Mutational analysis of a minibinder against a Rhizobium DUF3077 protein

The target was a DUF3077 domain-containing protein from Rhizobium.

Target sequence: MNQLRLRVAIASRWRISPANCGDVFAAPNQRCQSMTDNTTADTDNEQQRLADLAEIGDVDLSQFVPGTFGCHEAMHTASLMLDMTDDHLLQHPAILADPEFYRLAGNVHEALFALYQAIGEKHLAD

Starting minibinder: DEREIKQIEFIINFIRKQKSPNEEQFLFLVNQVFFFVKRKARSKEKRKYYFEVLLENLEKLIREEKDEEKKKSMIILYELLLKLRDEMLSKN

The predicted pose of the binder on its target:
């Protein structure tokens, strides 16, 4: 099956060995620790992000910047969620039967697609 | 239409920025096309139109590319997208 071959080729890409990704170190992204604090309606989301960051404790963030294996894991996770949303949510009879559920599931897919694109753009930049 | 154009512009601009495109970048772009077309180009007519526009823009980029190594890489991507097109147009 030609489509299966293309999907297998894509999936096999996600099995990048730790040696390939673990030895590649992008320049430290100093912006991982910086904040742009505004008094707009978006400050709640930034505050939650910083609280979540503090909760993970003493994680070495340099292992998760674009170009690292940690960032590759995030990109791969986003693609898996896109597959699940396409194949299981957007095709589910309960979702298809309800216009509000279908609209909300479509919004989930759109957000996941934007996330996947944003991660991949930075992670795979030359 | 507008969303299709923006998505195609993303792909073309991403390729244009690369000096030495690699296999991981090709898989990323093929995935981008797959997820977009599967969700947003639901009819066979829309899928056909999307791929025609995408491939035409990539052909132009290939013709204009002066770096022979990058040109060879873009031809590989073009062939991958042709295979993806054939798979996605053959589905009901």
């Amino acid at each position: 099956m030609n489509q299966l071959r293309l999907r297998v080729a894509i999936a096999s890409r996600w099995r990048i060995s730790p040696a390939n990704c673990g030895d590649v170190f992008a320049a430290p992204n100093q912006r991982c620790q910086s904040m742009t604090d505004n008094t707009t309606a978006d400050t709640d989301n930034e505050q939650q992000r910083l609280a979540d960051l503090a909760e993970i404790g003493d994680v070495d963030l340099s292992q998760f910047v674009p170009g690292t294996f940690g960032c590759h894991e995030a990109m791969h996770t986003a693609s898996l969620m896109l597959d699940m949303t396409d194949d299981h949510l957007l095709q589910h009879p309960a979702i298809l039967a309800d216009p509000e559920f279908y609209r909300l599931a479509g919004n989930v897919h759109e957000a996941l697609f934007a996330l996947y694109q944003a991660i991949g753009e930075k992670h795979l930049a030359d | 239409d507008e969303r299709e154009i923006k998505q195609i512009e993303f792909i073309i601009n991403f390729i244009r920025k690369q000096k030495s495109p690699n296999e991981e970048q090709f898989l990323f772009l093929v995935n981008q096309v797959f997820f977009f077309v599967k969700r947003k180009a639901r009819s066979k007519e829309k899928r056909k139109y999307y791929f025609e526009v995408l491939l035409e823009n990539l052909e132009k980029l290939i013709r204009e590319e002066k770096d022979e190594e990058k040109k060879k890489s873009m031809i590989i991507l073009y062939e991958l997208l042709l295979k993806l097109r054939d798979e996605m147009l053959s589905k009901n």

All structures and outcomes below were predicted computationally, and none was tested by experiment.

The first candidate, K83E in binder helix 4, was predicted to be tolerated. The lysine had no steady partner, whereas the glutamate formed a salt bridge with target R13. This brought no clear advantage, so the starting design remained the incumbent.

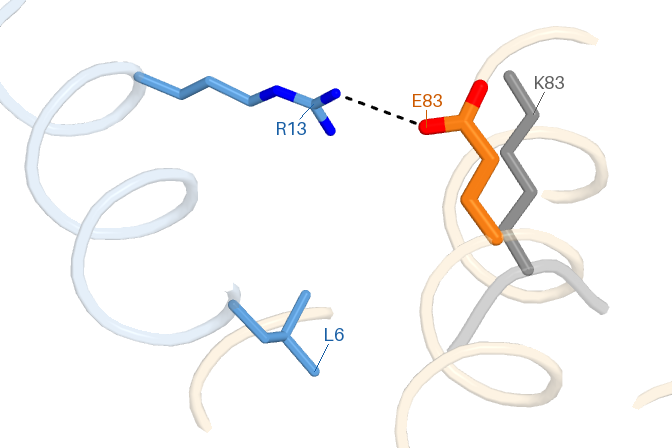
K83E with target L6 and R13, showing the old side chain in gray, the new one in orange and target residues in blue. Throughout, dashed lines are the polar contacts of just the one model drawn; some don't hold up in repeat predictions, and the text doesn't count them.

For R3Q/F14L/K38H, the predicted effect was negative. Binder F14 had rested against target L124, and binder K38 had paired with target D87. A smaller hydrophobe and a mostly neutral histidine might weaken these contacts, but the candidate could not be placed reliably.

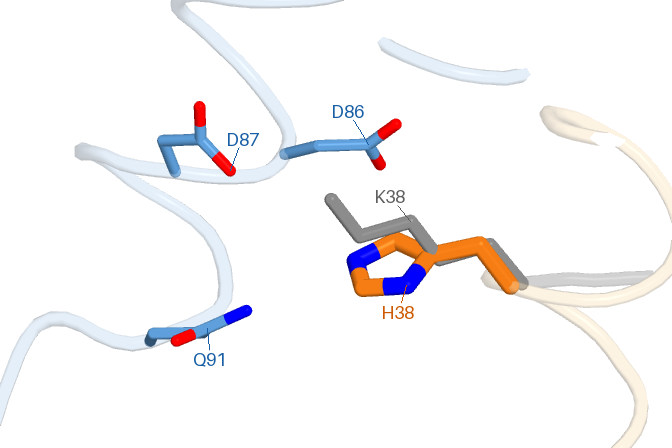
K38H with target D86, D87 and Q91.

E24D/F28I/N31Q, in helix 2, was predicted to be severely damaging. Binder F28 had lain against target Y116, Q117, G120 and L124, while binder N31 hydrogen-bonded to target Y116. Losing the broad aromatic ring was a plausible cause, although no dependable pose emerged to separate the mutations.

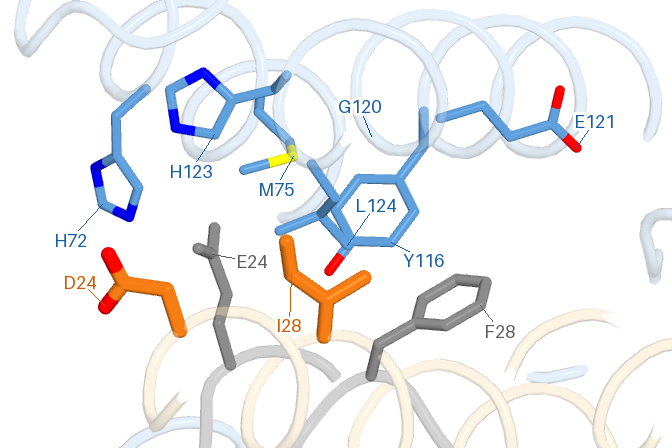
F28I and E24D with target M75, Y116, G120 and L124.

Q7D/F34L/F35L had a neutral predicted effect and was not kept. In a shifted pose, binder D7 hydrogen-bonded to target Q117 and binder L34 met target L6. Binder L35 retained the phenylalanine's contacts with target L82, F113 and Y116 but lost S79 and D83, so gains and losses may have cancelled.

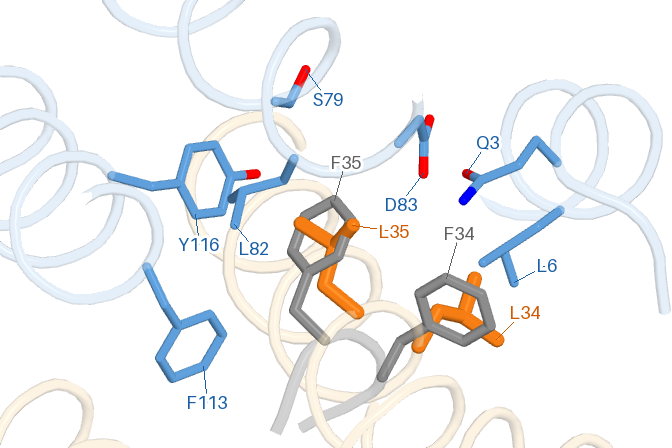
F35L and F34L with target L6, L82, F113 and Y116.

R3K/L27D was predicted to be advantageous and became the incumbent. Binder K3 formed a salt bridge with target E110, which the arginine had only grazed, while position 27 gave up its packing against target I10. The new charge pair may have helped, but neither mutation was tried alone.

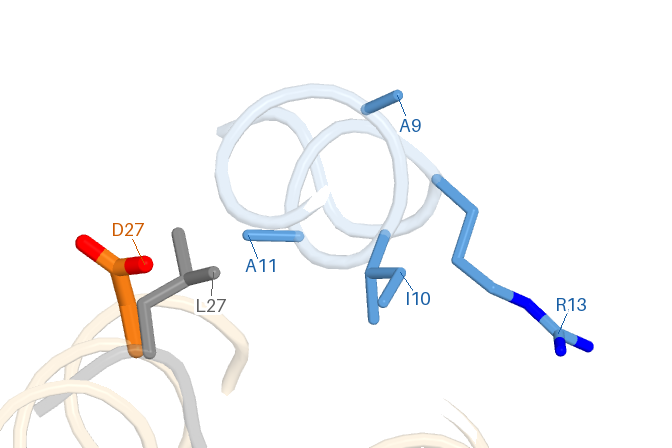
L27D with target A9, I10, A11 and R13.

The predicted effect of Q32G/F34R/F35H was strongly positive, and all three were carried forward. Binder position 32 lost its hydrogen bond to target Q117, and position 34 traded packing against target R7 for a salt bridge with target D83. In the shifted pose, binder H35 still lay against target L82 and F113, and both it and binder N31 gained hydrogen bonds to target S79. Polar side chains appeared to suit this partly polar surface, and glycine may have made room for the shift.

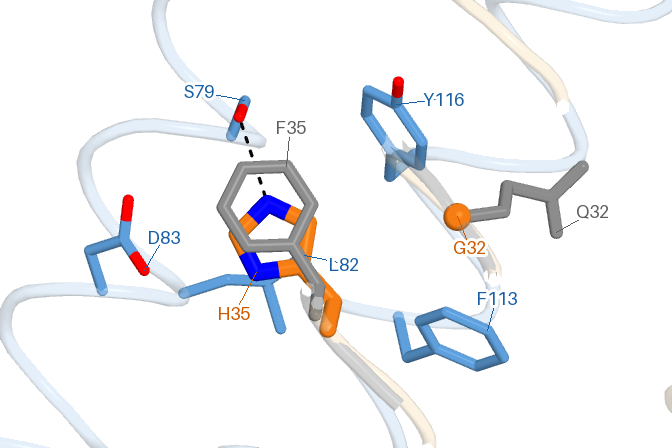
F35H and Q32G with target S79, L82, D83, F113 and Y116, the old binder overlaid on the new pose.

F28A/E52H/E56D had a strongly negative predicted effect. Binder A28 only brushed target Y116 and L124, where the phenylalanine had packed extensively, and helix 1 lost contacts as the pose moved. Binder positions 52 and 56 had no steady partners before or after, making the missing ring the likeliest cause.

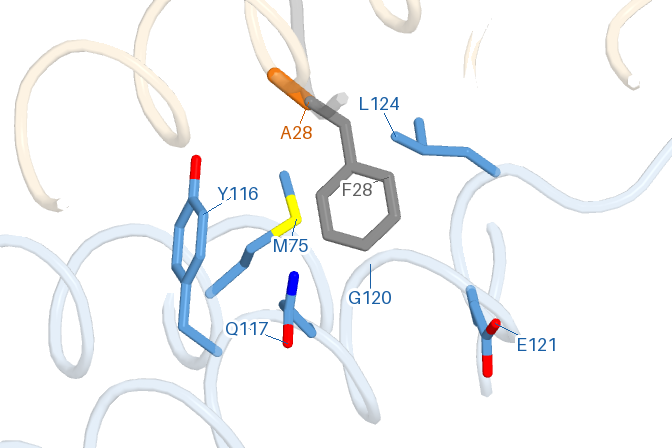
F28A with target Y116, Q117, G120 and L124.

E9K was predicted to be tolerated, leaving the incumbent in place. Although the pose shifted, neither charge at this helix 1 position engaged the target steadily.

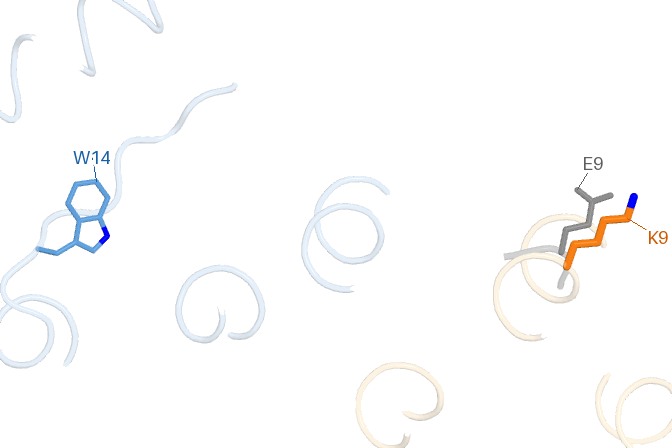
E9K with target W14.

Q7S was predicted to be damaging. The glutamine had packed against target F113, whereas serine made no lasting contact. Binder K3 also lost target E110, and binder F10 and F14 lost target E121, suggesting that the longer side chain helped seat helix 1.

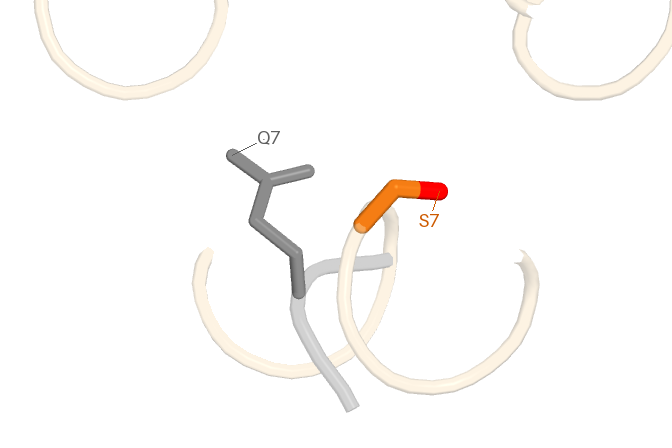
Q7S, with the old binder overlaid on the new pose.

With E4A/S20T/K83E, the predicted effect was positive, giving a new incumbent. Binder T20 now grazed target D126, whose backbone gained a hydrogen bond from binder Q18, while positions 4 and 83 remained without steady partners. The bridge from binder K3 to target E110 disappeared. These mixed changes did not clearly explain the gain.

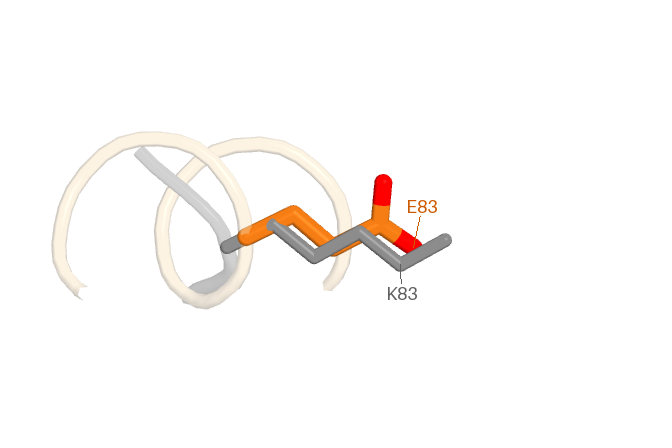
K83E, with no target residue near enough to draw.

K91Q made essentially no predicted difference and was not adopted. Neither residue at this position near the binder's C-terminus held the target, and contacts gained elsewhere with target R13 and W14 brought no evident benefit.

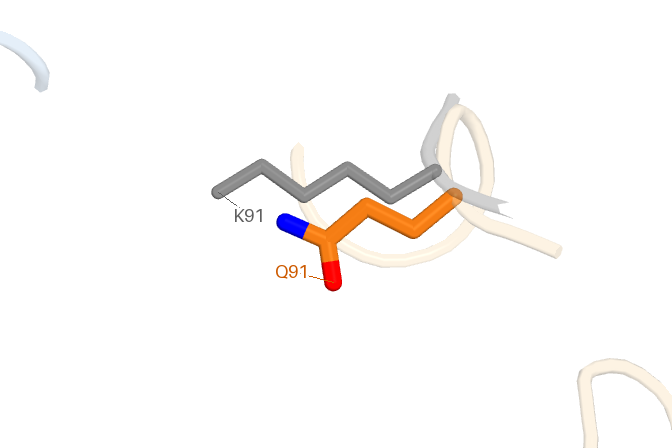
K91Q, with the old binder overlaid on the new pose.

K17Y/K38I/R42Q was predicted to be highly damaging. Salt bridges had joined binder K17 to target E121, binder K38 to target D83 and D87, and binder R42 to target D86. The uncharged replacements made marginal contact at most, consistent with these acidic sites favoring positive partners.

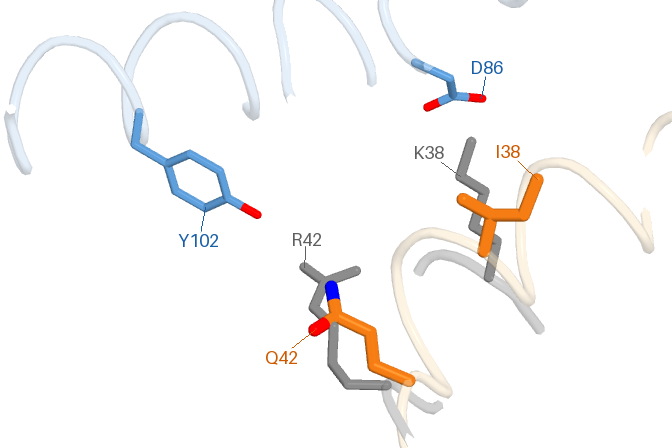
K38I and R42Q with target D86 and Y102, the old binder overlaid on the new pose.

For R34K/R39L, the predicted effect was strongly negative. Binder K34 preserved the bridge to target D83, but binder L39 lost the arginine's hydrogen bond to target Y102 and its packing against target L90, lying against target H109, E110 and F113. Binder K38 also lost target D87. Position 39 seemed the likelier cause, though it was not isolated.

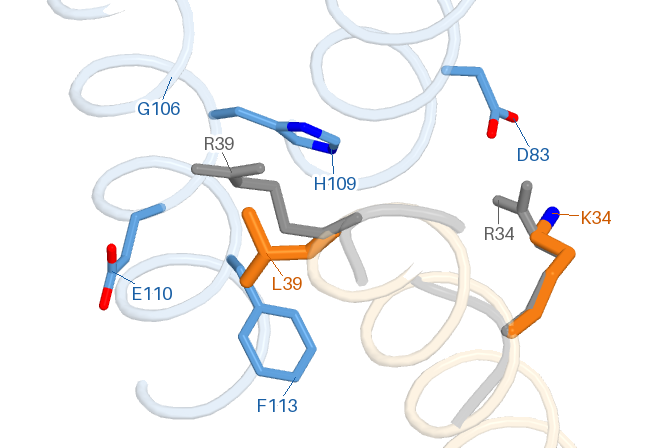
R39L and R34K with target D83, H109, E110 and F113, the old binder overlaid on the new pose.

K17M/K19L/E24Q was predicted to be damaging. Binder position 17 lost its bridge to target E121, position 19 its backbone hydrogen bond to target D126, and position 24 most of its contact with target L124. Together these losses probably loosened the modelled hold on the target's C-terminal end.

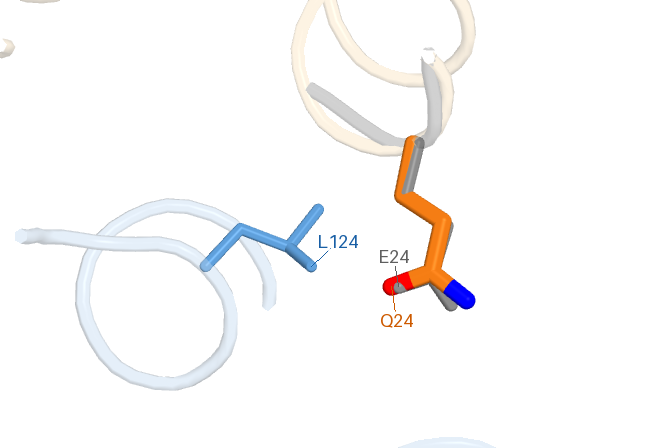
E24Q with target L124, the old binder overlaid on the new pose.

T20S/R34F, which restored two starting residues, had a large negative predicted effect. Binder position 20 still grazed target D126, but position 34 exchanged its bridge to target D83 for packing against target W14, and binder H35 stopped packing against target S79. Aromatic contact apparently could not replace the charge pair.

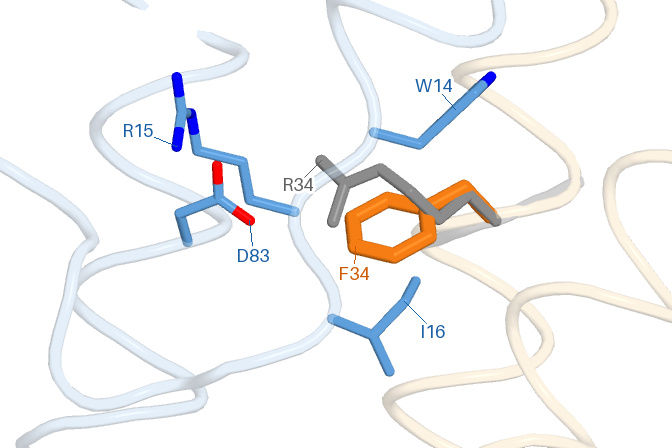
R34F with target W14 and D83, the old binder overlaid on the new pose.

N31Y/H35R was predicted to be severely damaging. Both original residues had hydrogen-bonded to target S79. Binder Y31 now bonded to that residue's backbone and to target D83, and binder R35 bridged to target D83, D86 and D87. However, binder R34, K38 and R42 each lost a bridge, suggesting that the bulkier newcomers competed for acids that were already paired.

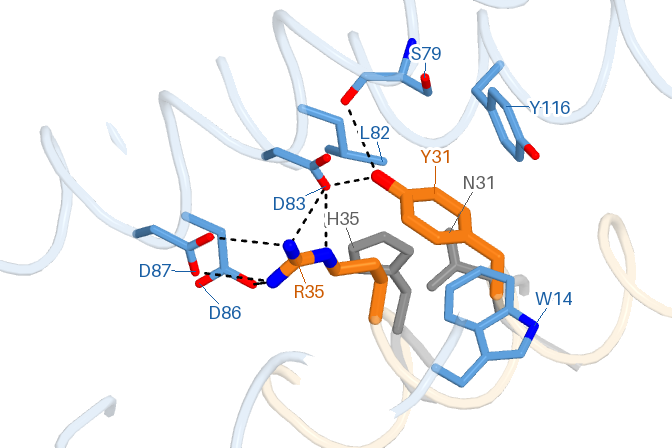
H35R and N31Y with target S79, D83, D86 and D87, the old binder overlaid on the new pose.

Q25K was predicted to be advantageous and was retained. The glutamine had hydrogen-bonded to target D126 and the backbone of target L124. Lysine packed against that leucine and formed a salt bridge with the aspartate, its aliphatic stem and charged tip plausibly suiting both.

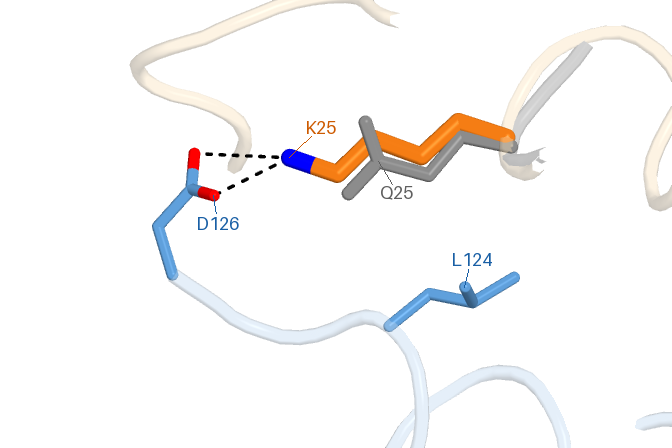
Q25K with target L124 and D126, the old binder overlaid on the new pose.

This candidate was the best overall, carrying R3K/E4A/S20T/Q25K/L27D/Q32G/F34R/F35H/K83E. Its predicted advantage over the start was large, and its interface was modelled with confidence.

Final sequence: DEKAIKQIEFIINFIRKQKTPNEEKFDFLVNGVRHFVKRKARSKEKRKYYFEVLLENLEKLIREEKDEEKKKSMIILYELLLELRDEMLSKN

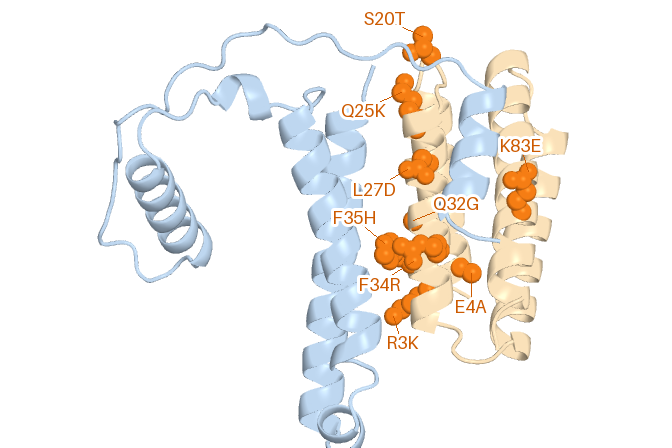
The final complex, with the target in pale blue, the binder in pale orange and side chains that differ from the start as orange spheres.

Overall, the predictions favored an interface centered on binder helix 2, with a large aromatic at position 28 against target Y116, G120 and L124, and compact hydrogen-bonding residues at 31 and 35 facing target S79. They favored positive side chains at binder positions 34, 38 and 42 for target D83, D86 and D87, and at binder positions 17 and 25 for target E121 and D126. Binder R39 beside target Y102 and binder Q7 against target F113 completed the preferred arrangement.

The predictions disfavored shrinking binder positions 7 or 28, removing those positive charges, or crowding the acidic patch with bulky residues at 31 and 35. Added contacts alone did not ensure a predicted gain. Among these preferences, only those at binder positions 7 and 25 rested on single mutations, and the others were inferred from combined changes.